The target is a bacterial anti-sigma factor antagonist.

Target sequence: MNYEVTEENGVTCIKINLKRATVDVVKEFKAFLFDIIDNQQKKKIILDLSNVEFVDSSFLGAVVSGLKKVTSIKGDIKVVELQPPVRAMFELTRLYKVFEIFDNKQDAINSF

Starting nanobody, numbered sequentially rather than by an antibody scheme: EVQLVESGGGLVQAGGSLRLSCAASGFTVKDHYIGWYRQAPGKQRVVVASIFPIGNTAYANSVKGRFTISRDNAKNTVYLQMNSLKPEDTAVYYCARGKEVGDDVEWSWGQGTQVTVSS

Folding the sequences together gives this model.
């Protein structure tokens, strides 16, 4: 499954099991993420990108749309375990200023 | 007007099979995310199977290997083939369309069809 969901201490952890998260998977990922927010009402979300080696602007746009959605219900999406190329994309797009980014999942869970 | 109508639910003994249908109108099923969801009494509604425009599918672990989602584009219908049914599969089953609208996803839901699996 391209996305693994776990629950820990009231936090929904979504692990992306794709090496490349790009425009090809945006519709799938957006529907998956918005189901969690809209239909399951999850407010405390961690996006684990530890397996992701490359992202494009279309995928990052989907993540931003998710953040806007979950913020409207007073929640947040936090990002963990960025590999260097993906971190560079967050810096280029200024998303480092929009998302809280953690080096490990446990710190992100504890920050809620 | 967008409509999704589920059918094919019923009472079946454990180990049996059912095929659910989600007949769609007002949009083309091939062009959108379609998911089958279920809600057991007192539980949250959860996704069990999904089909995406390009034809790839996804399944919840609890139904993997037993359930198959498919679509017939000529009939504008999405199916859920449910084999090896267990009492735990008892729920109201819904189909839903996710449509990307700007930065958001607009959800359209059917009314649901009851599936009851007796032991």
């Amino acid at each position: 499954m391209n996305y693994e969901v776990t629950e820990e201490n009231g936090v929904t952890c979504i692990k992306i099991n794709l090496k490349r998260a790009t425009v090809d998977v945006v519709k799938e990922f957006k529907a998956f993420l918005f189901d969690i927010i809209d239909n399951q009402q999850k407010k405390k979300i961690i996006l684990d990108l530890s397996n992701v080696e490359f992202v494009d602007s279309s995928f990052l746009g989907a993540v931003v749309s998710g953040l806007k959605k979950v913020t409207s219900i007073k929640g947040d999406i936090k990002v963990v375990e960025l590999q260097p190329p993906v971190r560079a994309m967050f810096e280029l797009t200024r998303l480092y200023k929009v998302f809280e980014i953690f080096d490990n999942k446990q710190d992100a869970i504890n920050s809620f | 007007e967008v409509q999704l109508v589920e059918s094919g639910g019923g009472l079946v003994q454990a180990g049996g099979s059912l095929r659910l249908s989600c007949a769609a109108s007002g949009f083309t099923v091939k062009d959108h995310y379609i998911g089958w969801y279920r809600q057991a009494p007192g539980k949250q509604r959860v996704v069990v199977a999904s089909i995406f425009p390009i034809g790839n599918t996804a399944y919840a672990n609890s139904v993997k290997g037993r359930f198959t989602i498919s679509r017939d584009n000529a009939k504008n219908t999405v199916y859920l083939q449910m084999n090896s049914l267990k009492p735990e599969d008892t729920a109201v089953y819904y189909c839903a369309r996710g449509k990307e609208v700007g930065d958001d996803v607009e959800w359209s839901w059917g009314q649901g069809t009851q599936v009851t699996v007796s032991s």

None of these binders has been made or tested; all structures and effects on binding are predictions.

## W107T in CDR3

What happens when the binder's bulky Trp107 becomes a small threonine? The starting design has no reliable placement on the target, so the tryptophan's contacts are unknown.

Predicted binding is weaker, and Trp107 stays. The variant cannot be placed reliably either, so the loss of a broad packing surface is only a possible reason.

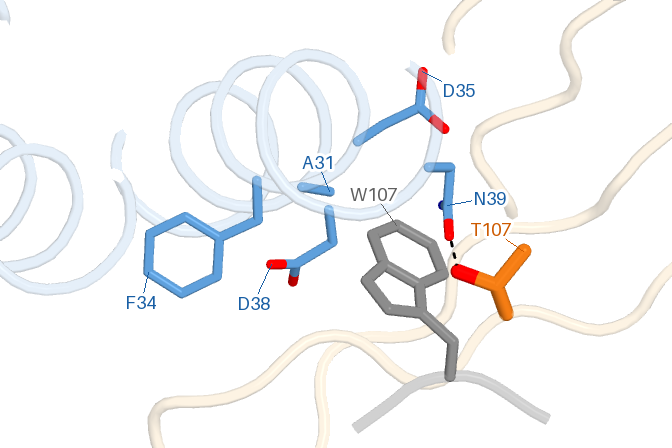
W107T is shown with the old side chain in gray, the new one in orange, and target residues Ala31, Phe34, Asp35, Asp38 and Asn39 in blue. These views use one predicted model apiece and draw its polar contacts as dashes; the description keeps to bonds found in a majority of the models.

## Y33L in CDR1

How does leucine compare with the binder's Tyr33, whose partners are also uncertain?

It gives weaker predicted binding than the start and is dropped. Leucine lacks both the aromatic ring and the hydroxyl, but without a dependable structure there is no telling which matters.

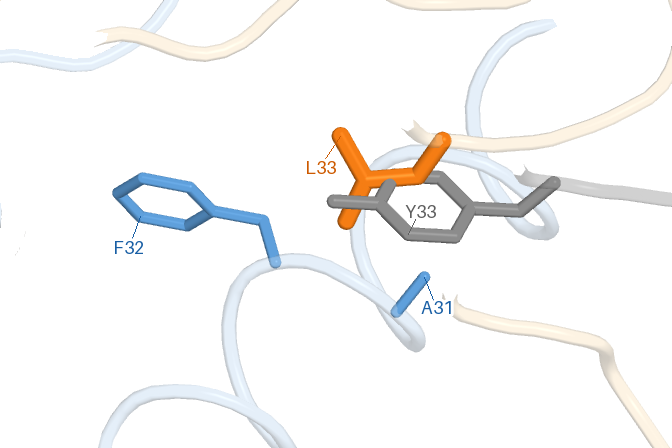
Y33L is shown beside target residues Ala31 and Phe32.

## V105D in CDR3

What does a negative charge do in place of the binder's nonpolar Val105, which has no assignable contacts?

Aspartate weakens predicted binding, so the start remains the best design so far. The position may dislike charge, though the complex is too uncertain to show it.

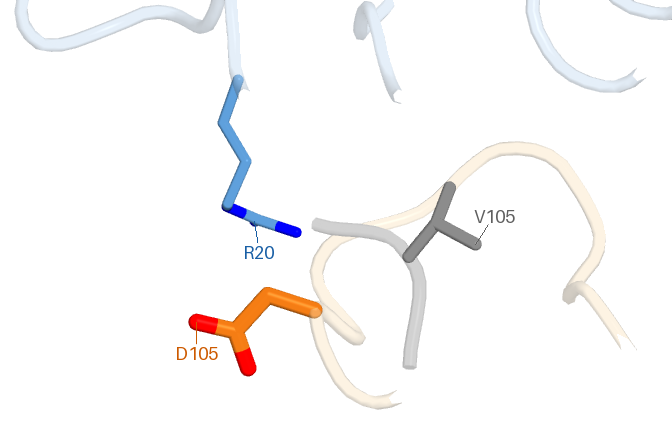
V105D is shown with target Arg20, the old binder overlaid on the new pose.

## Y33W and F52D in CDR1 and CDR2

What if the binder's Tyr33 grows to tryptophan while Phe52 trades its ring for aspartate? Neither original residue has known partners.

Predicted binding is about the same, and neither edit is kept. No trustworthy arrangement emerges, and the two edits could be individually neutral or could cancel out.

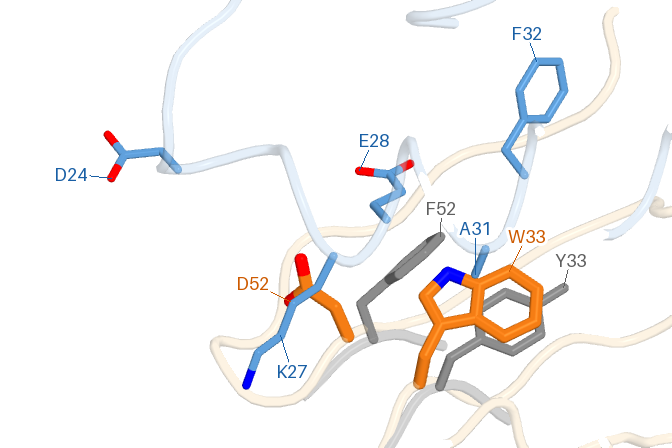
Y33W and F52D are shown with target residues Asp24, Lys27, Glu28, Ala31 and Phe32.

## A58N in CDR2

What comes of replacing the binder's small Ala58, its surroundings unresolved, with the longer, polar asparagine?

Predicted binding is stronger, making this the best design so far. The nanobody now takes a definite position, with Asn58 against target Met1. The extra reach may help anchor CDR2 at the target's N-terminus.

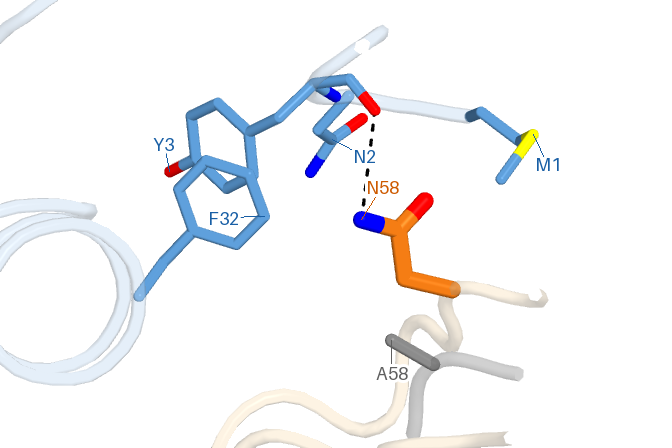
A58N is shown among target residues Met1, Asn2, Tyr3 and Phe32.

## E100Y and D104Y in CDR3

What if two acidic binder residues both become tyrosine? Glu100 lies against target Lys30 and forms a salt bridge with it, while Asp104 pairs with target Lys69 and sits near the similarly charged Asp38.

Predicted binding is far weaker, and both acids stay. The variant loses its well-defined placement. Neutral tyrosines cannot form salt bridges, a likely cause, although the cost cannot be divided between the edits.

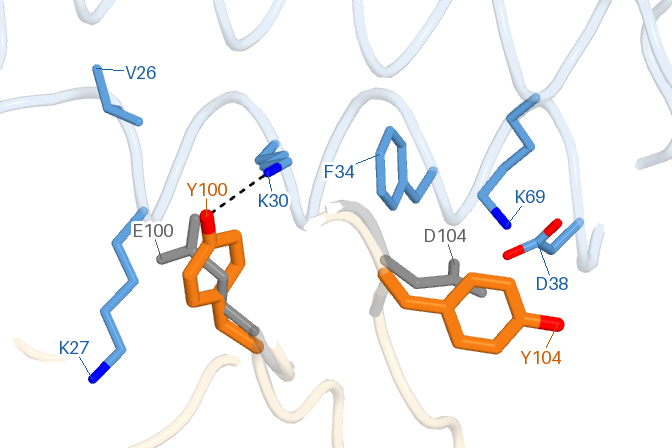
E100Y and D104Y are shown with target residues including Lys30, Phe34, Asp38 and Lys69.

## Y59F in CDR2

What is the effect of removing the hydroxyl from the binder's Tyr59, which only grazes target Met1?

Predicted binding hardly moves, and the tyrosine is retained. Phe59 makes no consistent contact with the target, as might be expected at the edge of an interface.

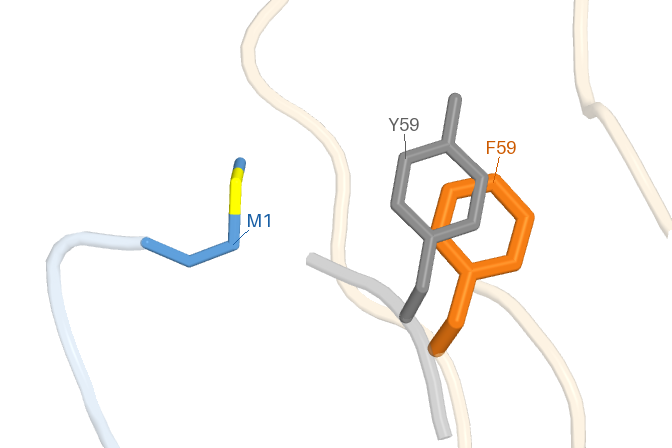
Y59F is shown near target Met1.

## D103E and V105Y in CDR3

How does the binder fare with Asp103 lengthened to glutamate and Val105 enlarged to tyrosine? Asp103 brushes target Lys30, Phe34, Ser65 and Lys68, and Val105 rests on Lys30 and Phe34.

The pair strengthens predicted binding, and both edits are carried forward. Glu103 makes a backbone hydrogen bond to target Lys30, while Tyr105 covers Ala31 as well as valine's partners. A ring plausibly fills this helical surface better, but this variant alone cannot separate the edits.

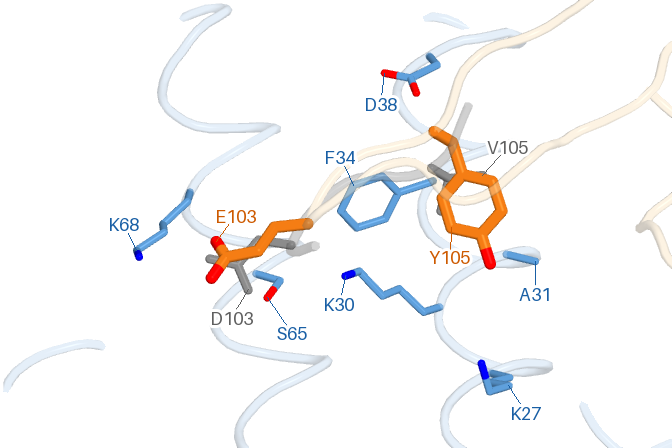
V105Y and D103E are shown with target residues including Lys30, Ala31, Phe34, Ser65 and Lys68.

## Y59F with the edited CDR3

What does phenylalanine do at binder position 59 now that CDR3 has changed? Tyr59 still just reaches target Met1.

This time predicted binding is weaker, and the edit is discarded. Phe59 keeps the faint Met1 contact, but binder Tyr33 loses its hydrogen bond and packing with target Asp35, and binder Val47 parts from target Gln40. The cost seems indirect, perhaps a shift in seating that depends on the rest of the sequence.

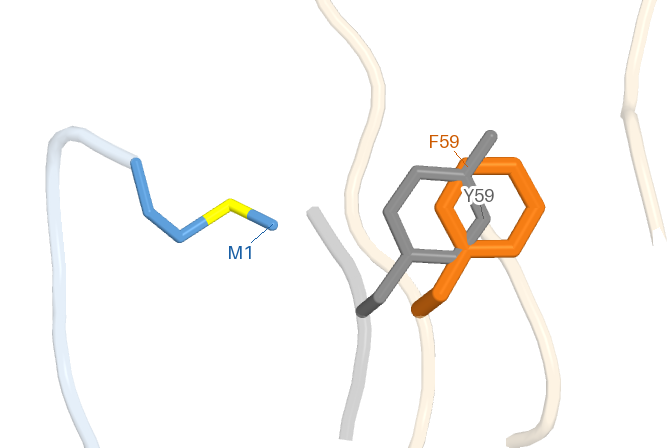
Y59F is shown alongside target Met1.

## D104T in CDR3

What if the binder's Asp104 becomes neutral threonine? That removes both an attraction to target Lys69 and a possible repulsion from target Asp38.

The result is weaker predicted binding, so Asp104 stays. Thr104 only skims target Phe34 and Lys69, and the links from binder Tyr33 to Asp35 and from binder Val47 to Gln40 disappear. The salt bridge appears to outweigh the nearby like charge.

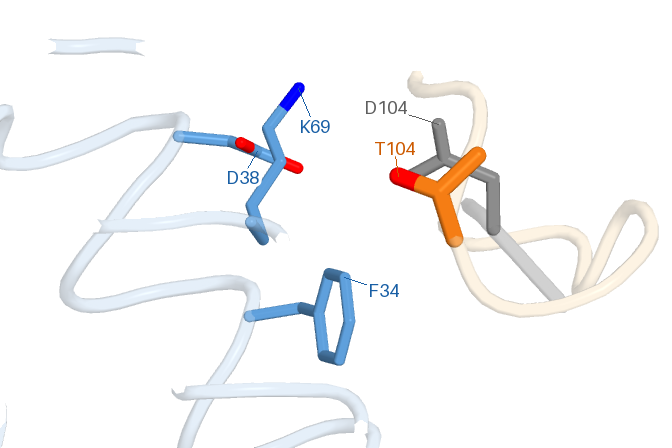
D104T is shown with target residues Phe34, Asp38 and Lys69.

## I54S in CDR2

What follows when the binder's Ile54, which has no lasting contact with the target, becomes serine?

Predicted binding is far stronger, and the variant becomes the best design so far. Ser54 hydrogen-bonds to target Glu28. Elsewhere, binder Tyr33 and Asn58 both settle against target Phe32, and Asn58 also meets target Tyr3. A small hydroxyl probably suits the acidic neighbor better than a hydrocarbon does, letting the surrounding surfaces close up.

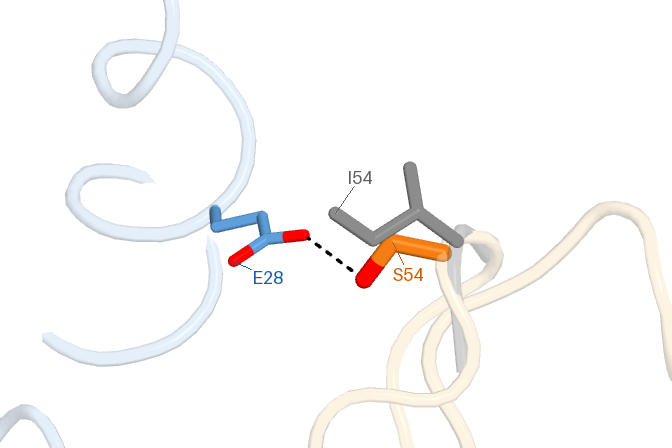
I54S is shown next to target Glu28.

## F52H and N56G in CDR2

What happens with histidine for the binder's Phe52 and glycine for Asn56? Phe52 nestles against target Tyr3, Glu28 and Phe32, and Asn56 hydrogen-bonds to Glu28.

Predicted binding becomes much weaker, and neither edit is kept. His52 touches only Glu28, Gly56 has no stable partner, and binder Asn58 loses its packing on target Tyr3 and its hydrogen bond to that residue's backbone. Lost aromatic packing and lost hydrogen bonds may both contribute, in unknown shares.

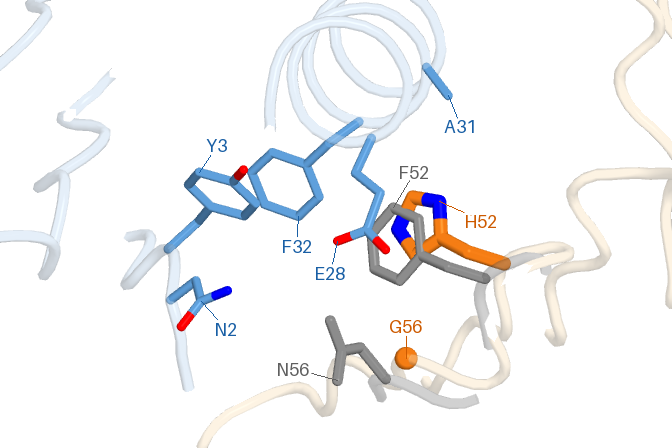
F52H and N56G are shown with target residues including Tyr3, Glu28 and Phe32.

## Y105F in CDR3

How does the design respond when binder Tyr105, lying across target Lys30, Ala31 and Phe34, becomes phenylalanine?

Predicted binding is essentially unchanged, and Tyr105 stays. Phenylalanine covers the same residues, suggesting that the ring does the work and the hydroxyl adds little.

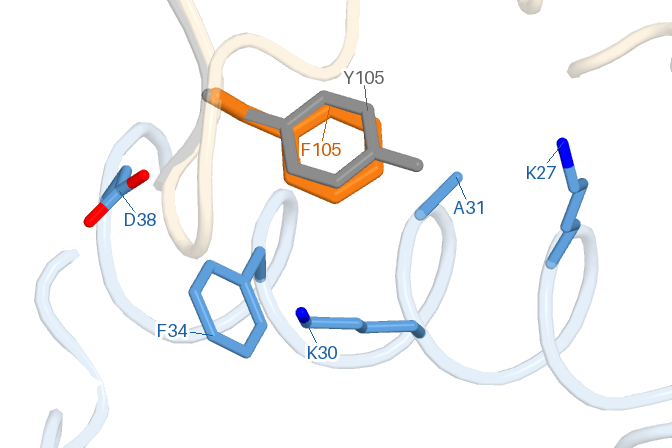
Y105F is shown with target residues including Lys30, Ala31 and Phe34.

## Y105N in CDR3

What about asparagine in place of the binder's Tyr105, over that same patch of target Lys30, Ala31 and Phe34?

Far weaker predicted binding rules it out. Asn105 reaches only Phe34. Binder Glu103 also loses its backbone hydrogen bond to Lys30, and binder Asn58 leaves target Phe32. A short, polar amide seems unable to cover the helix as a ring does.

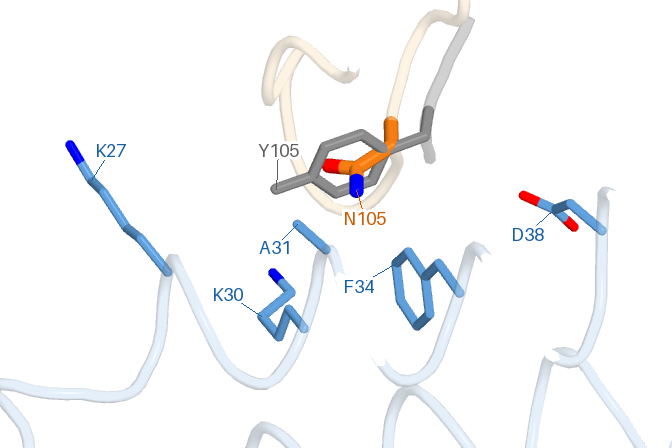
Y105N is shown with target residues Lys27, Lys30, Ala31, Phe34 and Asp38.

## P53S in CDR2

What does serine do in place of the binder's Pro53, which makes no regular contact with the target?

It brings stronger predicted binding and joins the best design so far. Ser53 merely brushes target Lys27, too little to explain the gain. Removing proline's backbone constraint might help the neighboring binder residues settle, but that is conjecture.

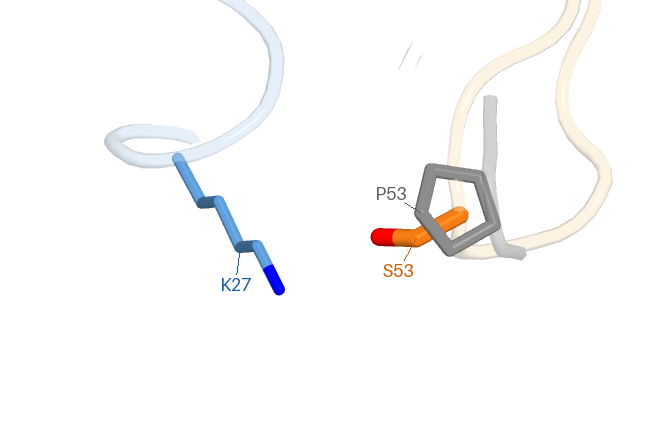
P53S is shown near target Lys27.

## Y105E in CDR3

What if the binder's Tyr105 becomes glutamate? Its ring rests on the target's positively charged Lys30 and nonpolar Ala31 and Phe34.

Predicted binding is much weaker, and the tyrosine is kept. The nanobody can no longer be positioned with confidence. Despite the nearby lysine, this site seems to call for nonpolar packing, which also fits the results with aspartate and asparagine.

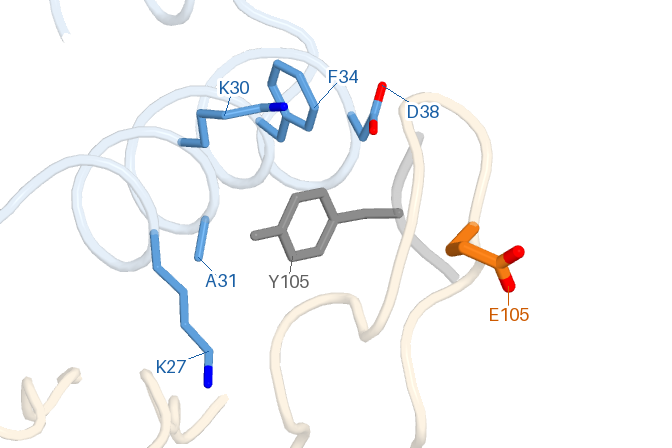
Y105E is shown among target residues including Lys30, Ala31, Phe34 and Asp38.

## D104E in CDR3

How does a longer acid compare with the binder's Asp104, which pairs with target Lys69 close to target Asp38?

The two are about level in predicted binding, so aspartate stays. Glu104 keeps both the salt bridge and the like-charged neighbor, and binder Tyr105 gains a hydrogen bond to the backbone of target Ala31 without evident benefit. Charge appears to matter more here than length.

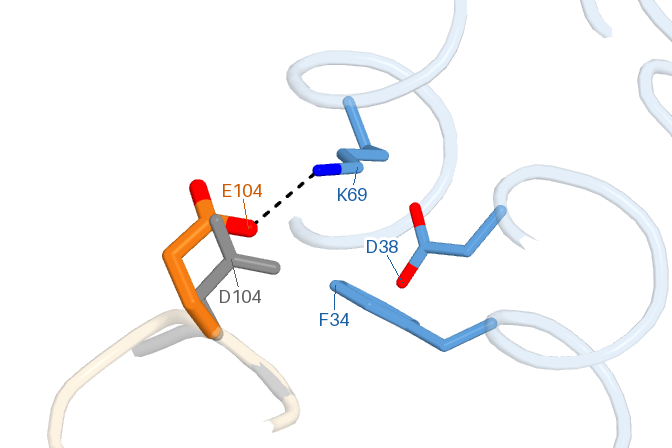
D104E is shown with target residues Phe34, Asp38 and Lys69.

## E103D in CDR3

What happens when the binder's Glu103, now only lightly touching target Lys30 and Phe34, returns to aspartate?

There is little difference in predicted binding, and Glu103 remains. Asp103 forms a salt bridge with target Lys30 and a hydrogen bond with Ser65, and binder Tyr59 leans on target Met1. Such polar contacts may only repay the cost of displacing water. The result suggests that V105Y supplies most of the gain when paired with D103E.

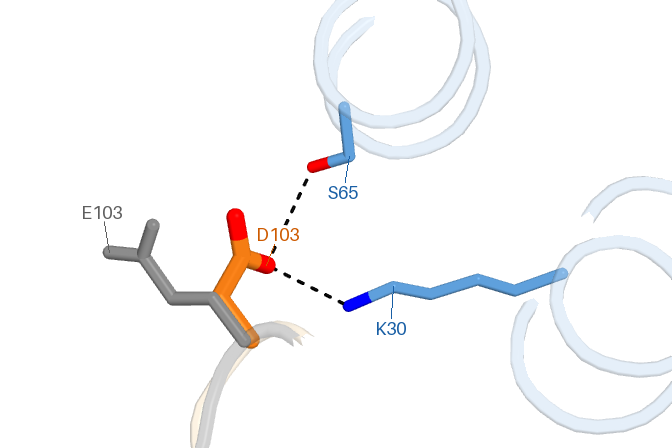
E103D is shown with target residues Lys30 and Ser65.

## The overall best design

Which variant comes out on top? It is the one combining P53S, I54S, A58N, D103E and V105Y. Its predicted binding is far stronger than that of the start, and its interface is modelled with confidence.

Its sequence: EVQLVESGGGLVQAGGSLRLSCAASGFTVKDHYIGWYRQAPGKQRVVVASIFSSGNTNYANSVKGRFTISRDNAKNTVYLQMNSLKPEDTAVYYCARGKEVGEDYEWSWGQGTQVTVSS

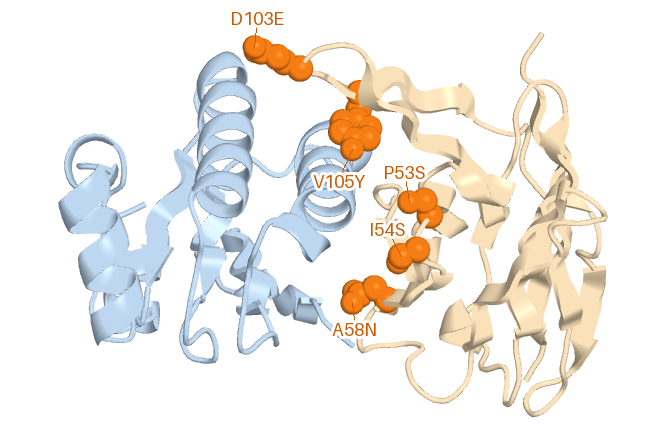
The whole complex is shown with the target in pale blue, the binder in pale orange, and side chains that differ from the start as orange spheres.

## What the target wants

Which side chains do the predictions favor? Chiefly, they favor aromatic rings along the helical surface from target Glu28 to Asn39. Binder position 105 does best with tyrosine or phenylalanine over target Lys30, Ala31 and Phe34. Binder Tyr33 covers target Ala31, Phe32 and Asp35, hydrogen-bonding to the last. Binder Trp107 spans target Phe34, Asp35, Asp38 and Asn39, with a hydrogen bond to Asp38. Binder Phe52 sits against target Tyr3, Glu28 and Phe32, though no variant tests it alone.

In CDR2, the predictions favor small polar residues: serine at 53, Ser54 joining Asn56 in hydrogen bonds to target Glu28, and Asn58 bonding to the backbone of target Tyr3. In CDR3, they favor acids facing the target's lysines, with aspartate or glutamate at 104 for Lys69 and probably Glu100 for Lys30. Either acid serves at 103. The binder's framework adds contacts that no edit probes, including Tyr37 with target Asp35, Val47 with Gln40, and Asn61 with Glu4.

What do the predictions argue against? They disfavor an acid or a short amide at binder position 105, giving up the rings at 33 and 107, neutralizing 104, and combining F52H with N56G. Tyr59 is best left alone, since removing its hydroxyl leaves predicted binding unchanged in one setting and weaker in another.